Biochemist: The target is the transposase IS111A/IS1328/IS1533 N-terminal domain-containing protein from Acaryochloris.

Its sequence: MKRRQVIVPKEIALNSSLRQQSYEGKNLFIGIDGHKYTYSVAVVMEGGLVKKWQTLVDPVKLAHQLTAYFPKALLHSVYEAGFSGFILHRQLTNVGIANQVVNAASIETTV

The starting nanobody, numbered sequentially along the chain: QVQLQESGGGLVQAGGSLRLSCAASRSLDSIAINNWYRQPPGMQRELVATISNSGSIDYADSVKGRFTISRDRARNTVYLQMNSLKPEDTGVYYCNALVPLGSPYDLKLYWGQGTQVTVSS

The two are predicted to dock like this:
């Protein structure tokens, strides 16, 4: 009998152990909206919302949150320059998240 | 809503070249990131190349130096030039678009239908 022990950082994602869903190998797309003191984060897959949350600005902590919430997923993130800067880019890249610092131009509301 | 249409796939011998096209139904300036993915037979879909609306480009290590992603804003089309093709490059190639609706917090993902690329040895 083979048993793989899944190690989840329970201290970071307490409620995720109750609804454990494997995202291994799935493409998850992460929008990070940076404000002066907070990040607003949204995760979507194949046209559907997976998770949204807000957290204080801490690029290192955010990068580790993402890998802890979605272990073995293929993570892709995007954010506007500004409050987030290249420090966030570096920390996301350091944990293997494919990240693009983009001008997330607003899509004008169509009439 | 963004509609994406891939074309240019086909059968090619190892060492050959193909150019994939991804026509978008809206201006490329309104799309934050365009990607090319591929799904090899029996495997998970994998990222091949990215291009952002600021011009940043990134490639998977397996294709770096052989593949080139580009944008033609006048034609609303994203391209993937694939050179020195190997049998391992065989798969269905998908383009996609990440579109923030007012902010990255409202991120939408749109996929094309895919185009088959078969590289024979």
């Amino acid at each position: 009998m083979k048993r793989r022990q899944v190690i989840v950082p329970k201290e970071i994602a307490l409620n995720s152990s109750l609804r454990q869903q494997s995202y291994e190998g799935k493409n998850l797309f992460i929008g990070i909206d940076g404000h002066k003191y907070t990040y607003s984060v949204a995760v979507v897959m194949e046209g559907g919302l997976v998770k949204k949350w807000q957290t204080l600005v801490d690029p290192v902590k955010l990068a580790h949150q993402l890998t802890a919430y979605f272990p073995k997923a293929l993570l892709h993130s995007v954010y506007e320059a500004g409050f987030s800067g290249f420090i966030l880019h570096r920390q996301l890249t350091n944990v293997g998240i494919a990240n693009q610092v983009v001008n997330a131009a607003s899509i004008e509301t169509t009439v | 809503q963004v509609q994406l249409q891939e074309s240019g796939g086909g059968l090619v011998q190892a060492g050959g070249s193909l150019r994939l096209s991804c026509a978008a139904s809206r201006s490329l300036d309104s799309i934050a990131i365009n990607n090319w993915y591929r799904q090899p037979p029996g495997m998970q879909r994998e990222l091949v190349a990215t291009i952002s609306n600021s011009g940043s480009i990134d490639y998977a290590d397996s294709v770096k130096g052989r593949f080139t992603i580009s944008r033609d804003r006048a034609r609303n089309t994203v391209y993937l030039q694939m050179n020195s093709l190997k049998p391992e490059d065989t798969g269905v190639y998908y383009c996609n678009a990440l579109v923030p609706l007012g902010s990255p917090y409202d991120l939408k993902l749109y996929w094309g239908q895919g185009t088959q690329v078969t590289v024979s040895s």

None of these binders has been made or assayed, so structures and outcomes alike are predictions.

What does Tyr105Gln in the binder's CDR3 do?

Structural biologist: Computed binding goes down. The tyrosine lies against target Ser40, Val41, Ala42 and Lys52, whereas the glutamine variant cannot be placed reliably. That strand surface probably suits a broad ring better than a flexible amide.

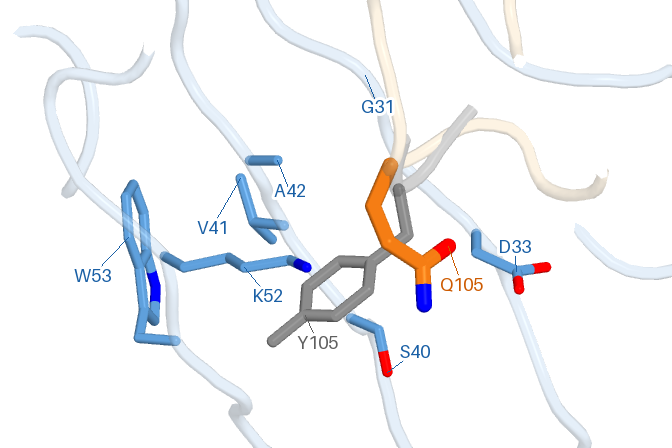
Tyr105Gln near target Ser40, Ala42 and Lys52, with the old side chain gray, the new one orange and target residues blue. Here and below, any dashes link polar atoms that lie close in one sampled model; a bond that most other predictions lack is treated as absent in the text.

Biochemist: What about Ser30Thr + Val99Lys + Leu107Met?

Structural biologist: Computed binding holds about level, so the starting design remains the baseline. Methionine trades leucine's contact with target Phe29 for Gly31 and Val78, plausibly an even hydrophobic exchange. Binder Thr30 only grazes target Ser106, and position 99 has no steady partner before or after.

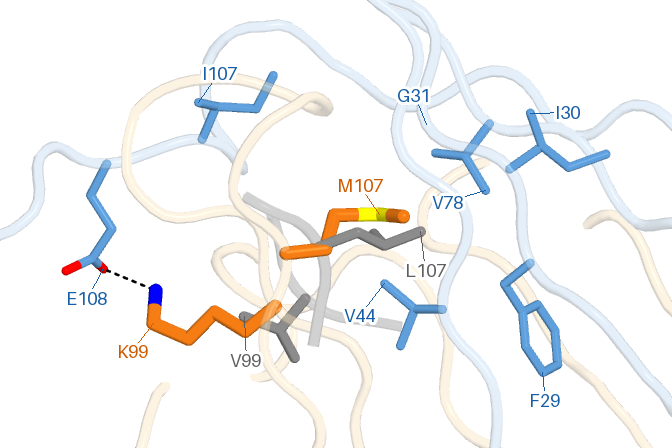
Leu107Met and Val99Lys, with target Phe29, Gly31, Val78 and Ile107.

Biochemist: How does Ser52Pro + Pro104Leu fare?

Structural biologist: It is expected to be a stronger binder, and becomes the baseline. In CDR3, Pro104 meets target Gly31, Ile32, Asp33 and Glu80; leucine keeps Gly31 and reaches Val78 and Tyr79, perhaps burying more nonpolar surface. In CDR2, Pro52 settles against target Gln100, which serine only brushed, and binder Ser56 gains a backbone hydrogen bond to that glutamine. Either change could be responsible.

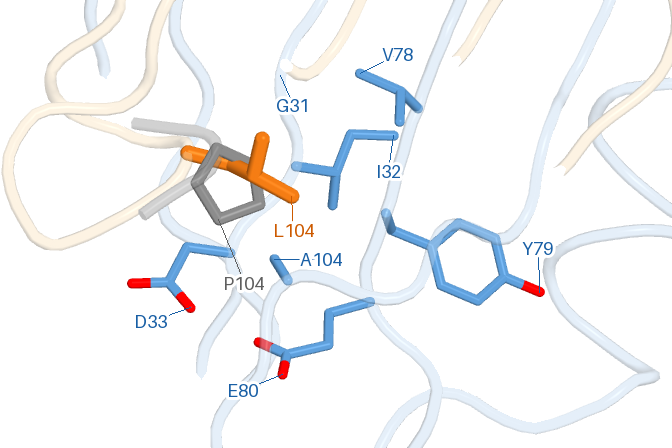
Pro104Leu among target Gly31, Asp33, Val78 and Tyr79.

Biochemist: And Ile33Leu, in CDR1?

Structural biologist: Computed binding goes up, and the change is carried forward. Leucine retains isoleucine's contacts with target Phe29 and Val78 and adds Gln100. The two are the same size, so moving the branch away from the backbone probably improves the fit. Meanwhile, binder Leu109 shifts from target Glu46 to Val44.

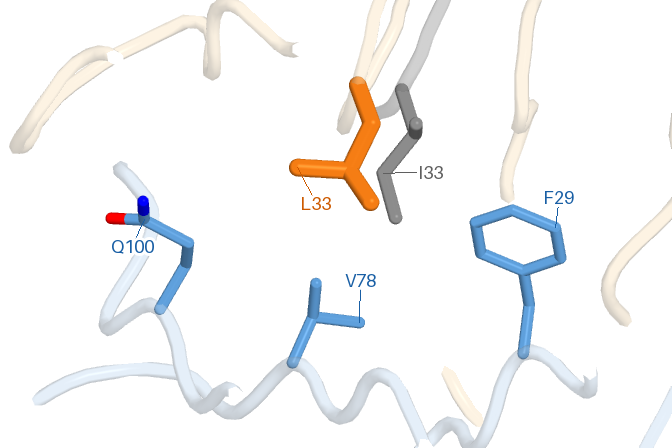
Ile33Leu beside target Phe29, Val78 and Gln100.

Biochemist: What happens with Asn53Ser + Leu104Gln?

Structural biologist: A much weaker binder is expected. The shorter serine loses Asn53's hydrogen bond to the backbone of target Asn103. Glutamine at 104 stays near target Gly31 and Tyr79 but gives up Val78 and Glu80, and may pay a price for burying its amide. The two effects cannot be separated.

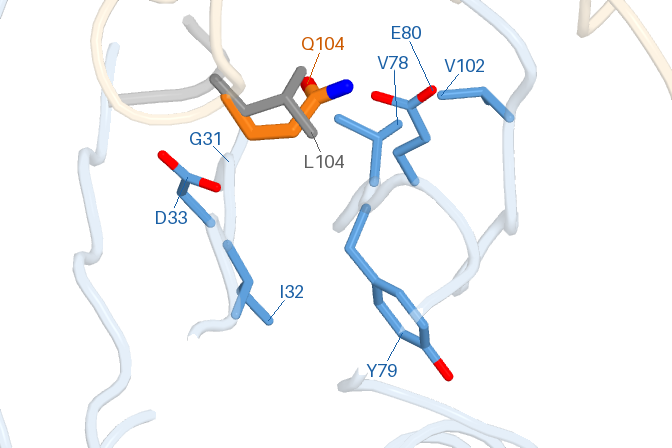
Leu104Gln with target Gly31, Asp33, Val78 and Tyr79.

Biochemist: The next round is Ser30Gln + Leu98Phe + Leu104Val.

Structural biologist: Computed binding drops steeply, with no dependable model of the complex. In the baseline, binder Leu98 touches target Phe29 and Val78, Leu104 shares that valine, and binder Ser30 is peripheral. Phenylalanine might crowd the patch while valine at 104 underfills it, but that is conjecture.

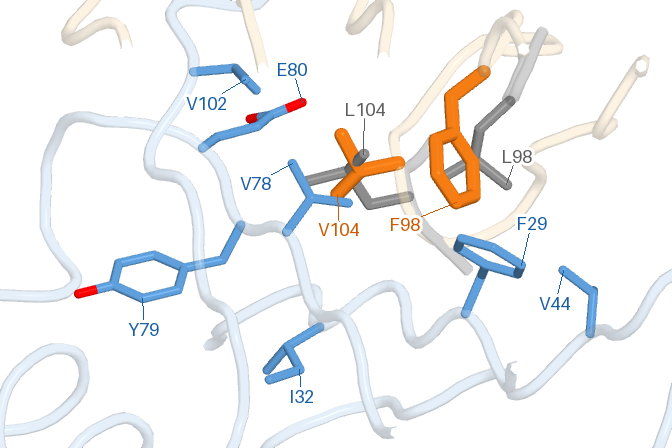
Leu104Val and Leu98Phe, with target Phe29, Val78 and Tyr79.

Biochemist: What comes of Ala32Ile + Pro52Tyr + Leu107Tyr?

Structural biologist: This is expected to be a far weaker binder. The new Ile32 and Tyr52 both reach target Val78 and Val102, but established contacts go: binder Leu33 leaves target Val78, binder Leu98 leaves target Phe29, and position 107 loses target Val44. The added bulk seems to displace side chains that already fit.

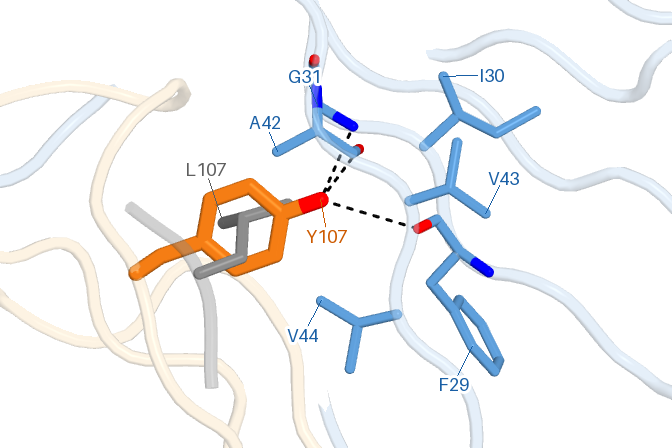
Leu107Tyr near target Phe29, Gly31 and Val44.

Biochemist: And Pro52Lys + Tyr59Phe + Ser103Glu?

Structural biologist: Computed binding goes down sharply. Lys52 gains a hydrogen bond to the backbone of target Ala98, but binder Glu103 brings a negative charge close to target Asp33, which probably repels it. Binder Asn53 also loses its hydrogen bond, and binder Leu33 its contact with target Val78. Neither ring at 59 engages the target steadily.

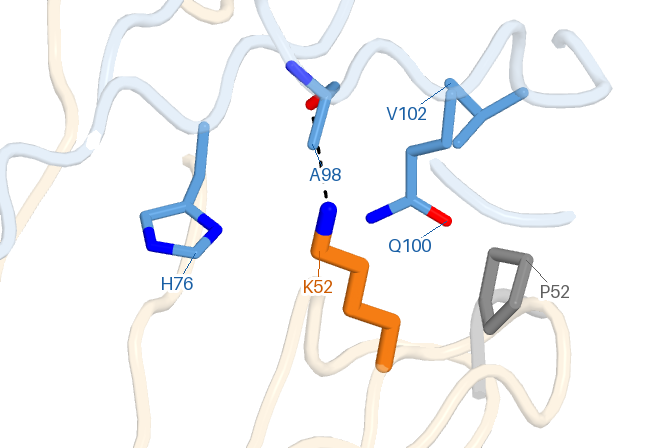
Pro52Lys with target Ala98 and Gln100.

Biochemist: How about Asp58Asn + Leu107Pro + Leu109Pro?

Structural biologist: The prediction is a much weaker binder, whose position on the target is uncertain. The two CDR3 leucines together cover target Phe29, Gly31, Val44 and Met45, while binder Asp58 hardly participates. Prolines would shrink that hydrophobic cover and could distort the loop's backbone.

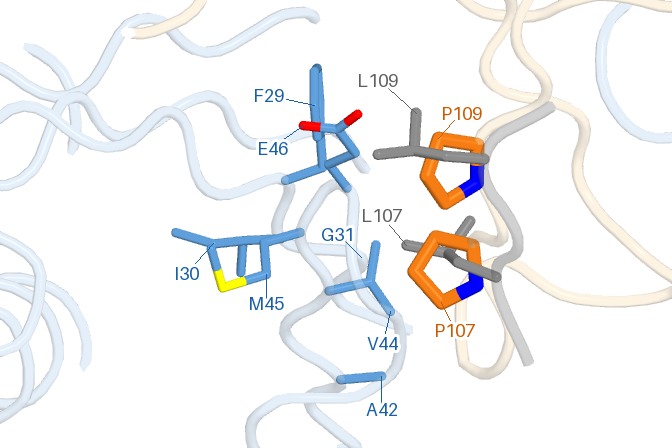
Leu107Pro and Leu109Pro, with target Phe29, Val44 and Met45.

Biochemist: What does Ser54Ala do in CDR2?

Structural biologist: Computed binding is essentially unchanged, and the baseline keeps serine. That serine rests against target Val102 and Asn103, whereas alanine only skims Val101 and Asn103. The hydroxyl appears dispensable.

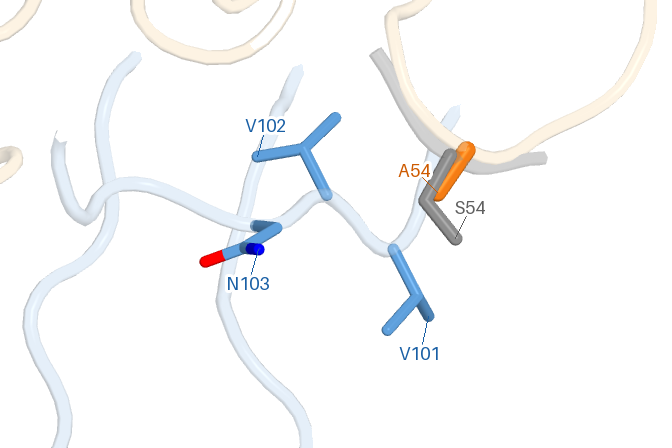
Ser54Ala beside target Val101, Val102 and Asn103.

Biochemist: And Leu107Lys by itself?

Structural biologist: Computed binding falls a long way. Leucine sits on target Gly31 and Val44, and with lysine no trustworthy arrangement emerges. Neither of those target residues can compensate a charge, so this single change suggests the site needs a nonpolar partner.

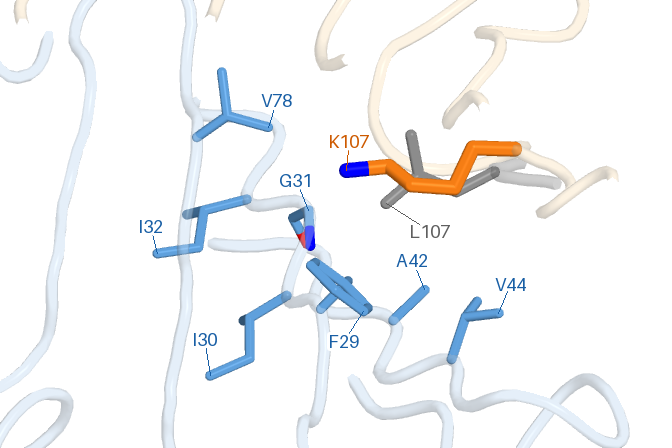
Leu107Lys near target Phe29, Gly31 and Val44.

Biochemist: What about Gly55Thr + Leu107Arg?

Structural biologist: It too is expected to be a far weaker binder, again without a reliable structure. Arginine presumably meets the same difficulty as lysine over target Gly31 and Val44. Binder Gly55 only brushes target Gln100 and Val101, though replacing a glycine could also strain CDR2.

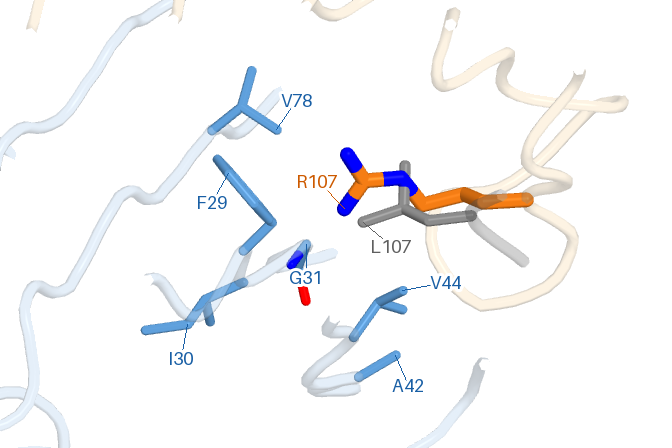
Leu107Arg near target Gly31, Ala42 and Val44.

Biochemist: How does Ser30Ile compare with the baseline?

Structural biologist: Computed binding stays about the same, so it is not kept. A glancing touch on target Ser106 becomes equally light contact with Ile107 and Glu108. This CDR1 position seems to lie at the rim, where extra hydrophobic surface buries little.

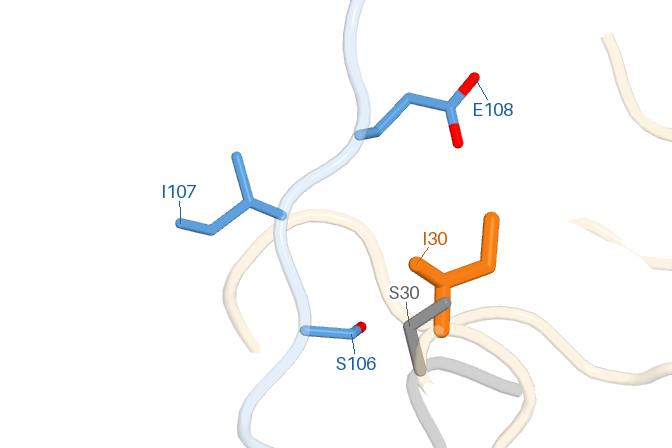
Ser30Ile alongside target Ser106, Ile107 and Glu108.

Biochemist: Then Asp29Leu + Ser56Asp + Leu104Ile?

Structural biologist: Computed binding goes down heavily. Isoleucine at 104 keeps target Asp33 and Val78 and finds Ile107, but loses Gly31, Tyr79 and Glu80. Binder Asn53's hydrogen bond disappears as well. Position 56 keeps its backbone hydrogen bond and 29 stays marginal, so altered branching at 104 is a plausible cause, though not an isolated one.

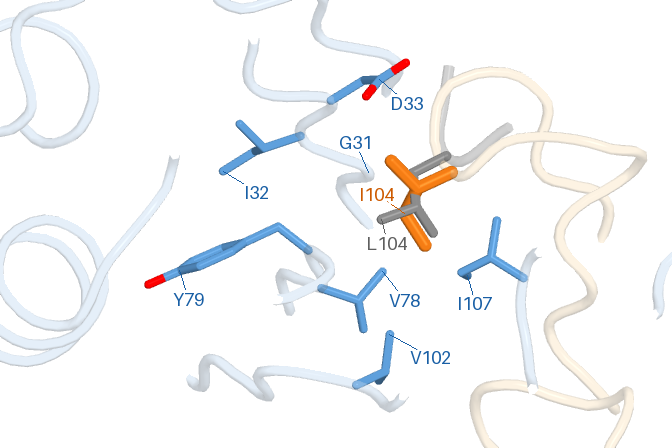
Leu104Ile among target Gly31, Asp33, Val78 and Ile107.

Biochemist: What is predicted for Leu98Arg + Leu104Val?

Structural biologist: A much weaker binder, with no settled placement from which to read new contacts. Arginine would bring charge to the hydrophobic target Phe29 and Val78, and valine has less reach than leucine. Both rounds containing Leu104Val also alter position 98, so the blame remains unresolved.

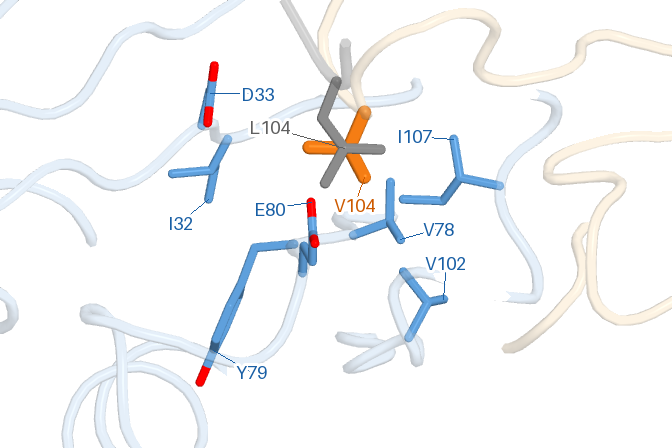
Leu104Val with target Asp33, Val78, Tyr79 and Glu80.

Biochemist: And Gly55Asn + Gly102Ser?

Structural biologist: Computed binding hardly moves, and the baseline stands. Position 55 gives up faint contacts with target Gln100 and Val101, while binder Ser102 grazes target Ile107 much as glycine does. Both positions apparently have room for a small polar group.

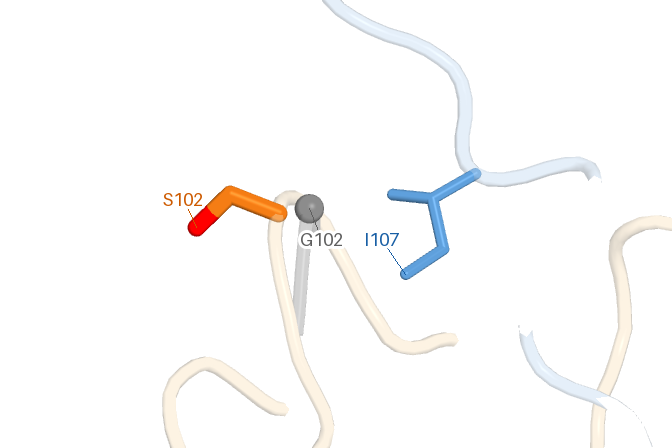
Gly102Ser next to target Ile107.

Biochemist: What happens with Ser54Asp + Leu104Ala + Tyr105Phe?

Structural biologist: Computed binding goes far down, and the complex is too uncertain to interpret. Alanine removes most of the side chain that spans target Gly31, Asp33 and Val78 through Glu80, which could be costly. However, this round also adds a charge near target Val102 and Asn103 and removes the hydroxyl at 105, and cannot distinguish among them.

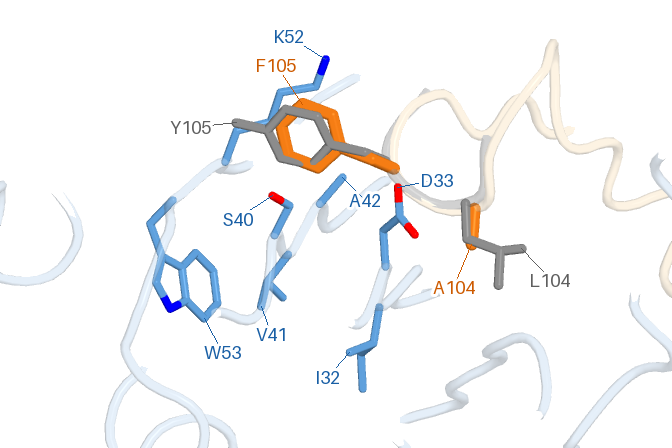
Tyr105Phe and Leu104Ala, with target Asp33, Ser40 and Lys52.

Biochemist: How about Ser30Pro + Gly102Arg + Tyr105Gly?

Structural biologist: That is expected to be a much weaker binder. Glycine merely skims target Ser40, Val41 and Lys52, where the ring had rested, and neighboring binder Leu104 loses target Gly31 and Val78. Binder Pro30 and Arg102 offer little contact in return. The ring may help seat the loop as well as cover its own patch.

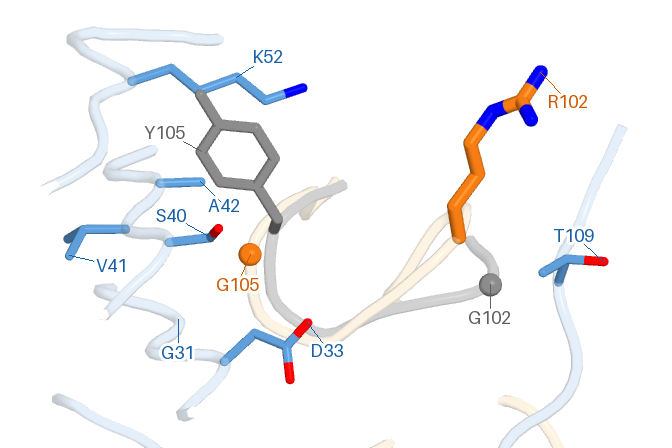
Tyr105Gly and Gly102Arg, with target Ser40, Val41, Lys52 and Thr109.

Biochemist: And Pro52Ser + Ser56Gly + Tyr105Phe?

Structural biologist: Computed binding goes up, and all three changes are kept. Phe105 preserves tyrosine's contacts with target Ser40, Val41 and Lys52, including the backbone hydrogen bond to Lys52, and adds Ala42. Binder Ser52 still meets target Gln100, while binder Gly56 loses the hydrogen bond there. A snugger ring is one possible explanation, but no change is isolated. With serine restored, proline at 52 looks unnecessary.

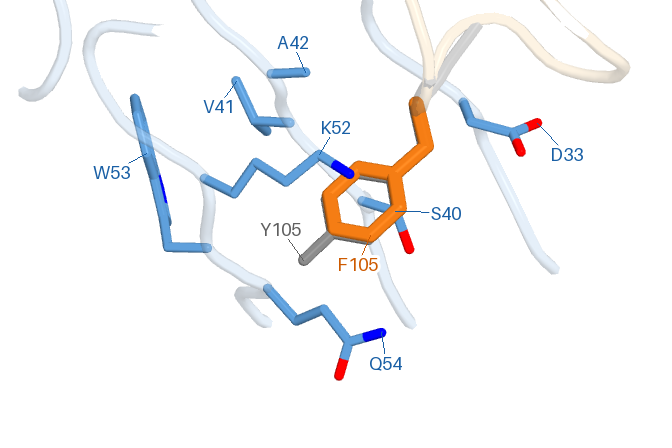
Tyr105Phe against target Ser40, Val41, Ala42 and Lys52.

Biochemist: Which design comes out best overall?

Structural biologist: That one, which is expected to be a far stronger binder than the start and differs from it by Ile33Leu + Ser56Gly + Pro104Leu + Tyr105Phe.

Its sequence: QVQLQESGGGLVQAGGSLRLSCAASRSLDSIALNNWYRQPPGMQRELVATISNSGGIDYADSVKGRFTISRDRARNTVYLQMNSLKPEDTGVYYCNALVPLGSLFDLKLYWGQGTQVTVSS

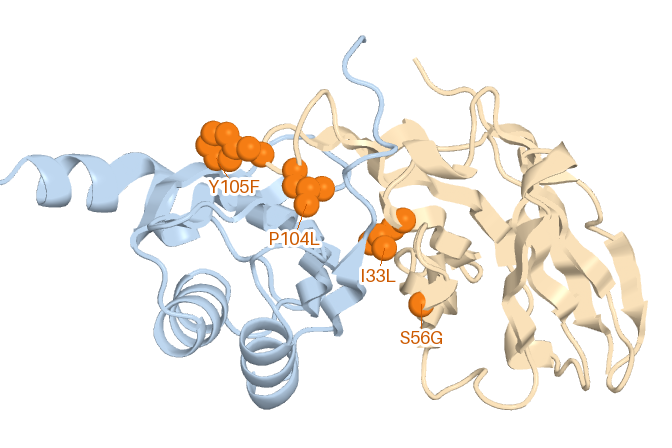
The whole final complex, with the target pale blue, the binder pale orange and side chains that differ from the start as orange spheres.

Biochemist: So what does this target want from a binder?

Structural biologist: The predictions favor closely fitting hydrophobic side chains across its strands. Binder Leu33 and Leu98 cover target Phe29 and Val78, binder Leu104 spans the Gly31 and Val78 strands of the target, and binder Leu107 and Leu109 cover target Val44. Leucine's advantage over isoleucine is isolated at 33, whereas the case for leucine at 98, 104 and 109 rests on combined changes. Methionine appears acceptable at 107. Position 105 favors an aromatic ring over target Ser40 through Ala42 and Lys52, with no evident need for a hydroxyl.

Polar contacts border this core in the final model: binder Asn53 bonds to the backbone of target Asn103, and binder Asp106 and Arg45 form salt bridges with target Lys52 and Glu46, respectively, though no round changes either bridging residue. Binder positions 30, 54, 55 and 102 tolerate some substitutions without predicted gain.

The predictions argue against positive charge at 107 and against losing the ring at 105. Less directly, they disfavor smaller, polar or beta-branched replacements for Leu104, charge or extra bulk at 98, prolines at 107 and 109, crowding around 32 and 52, and an acidic side chain beside target Asp33.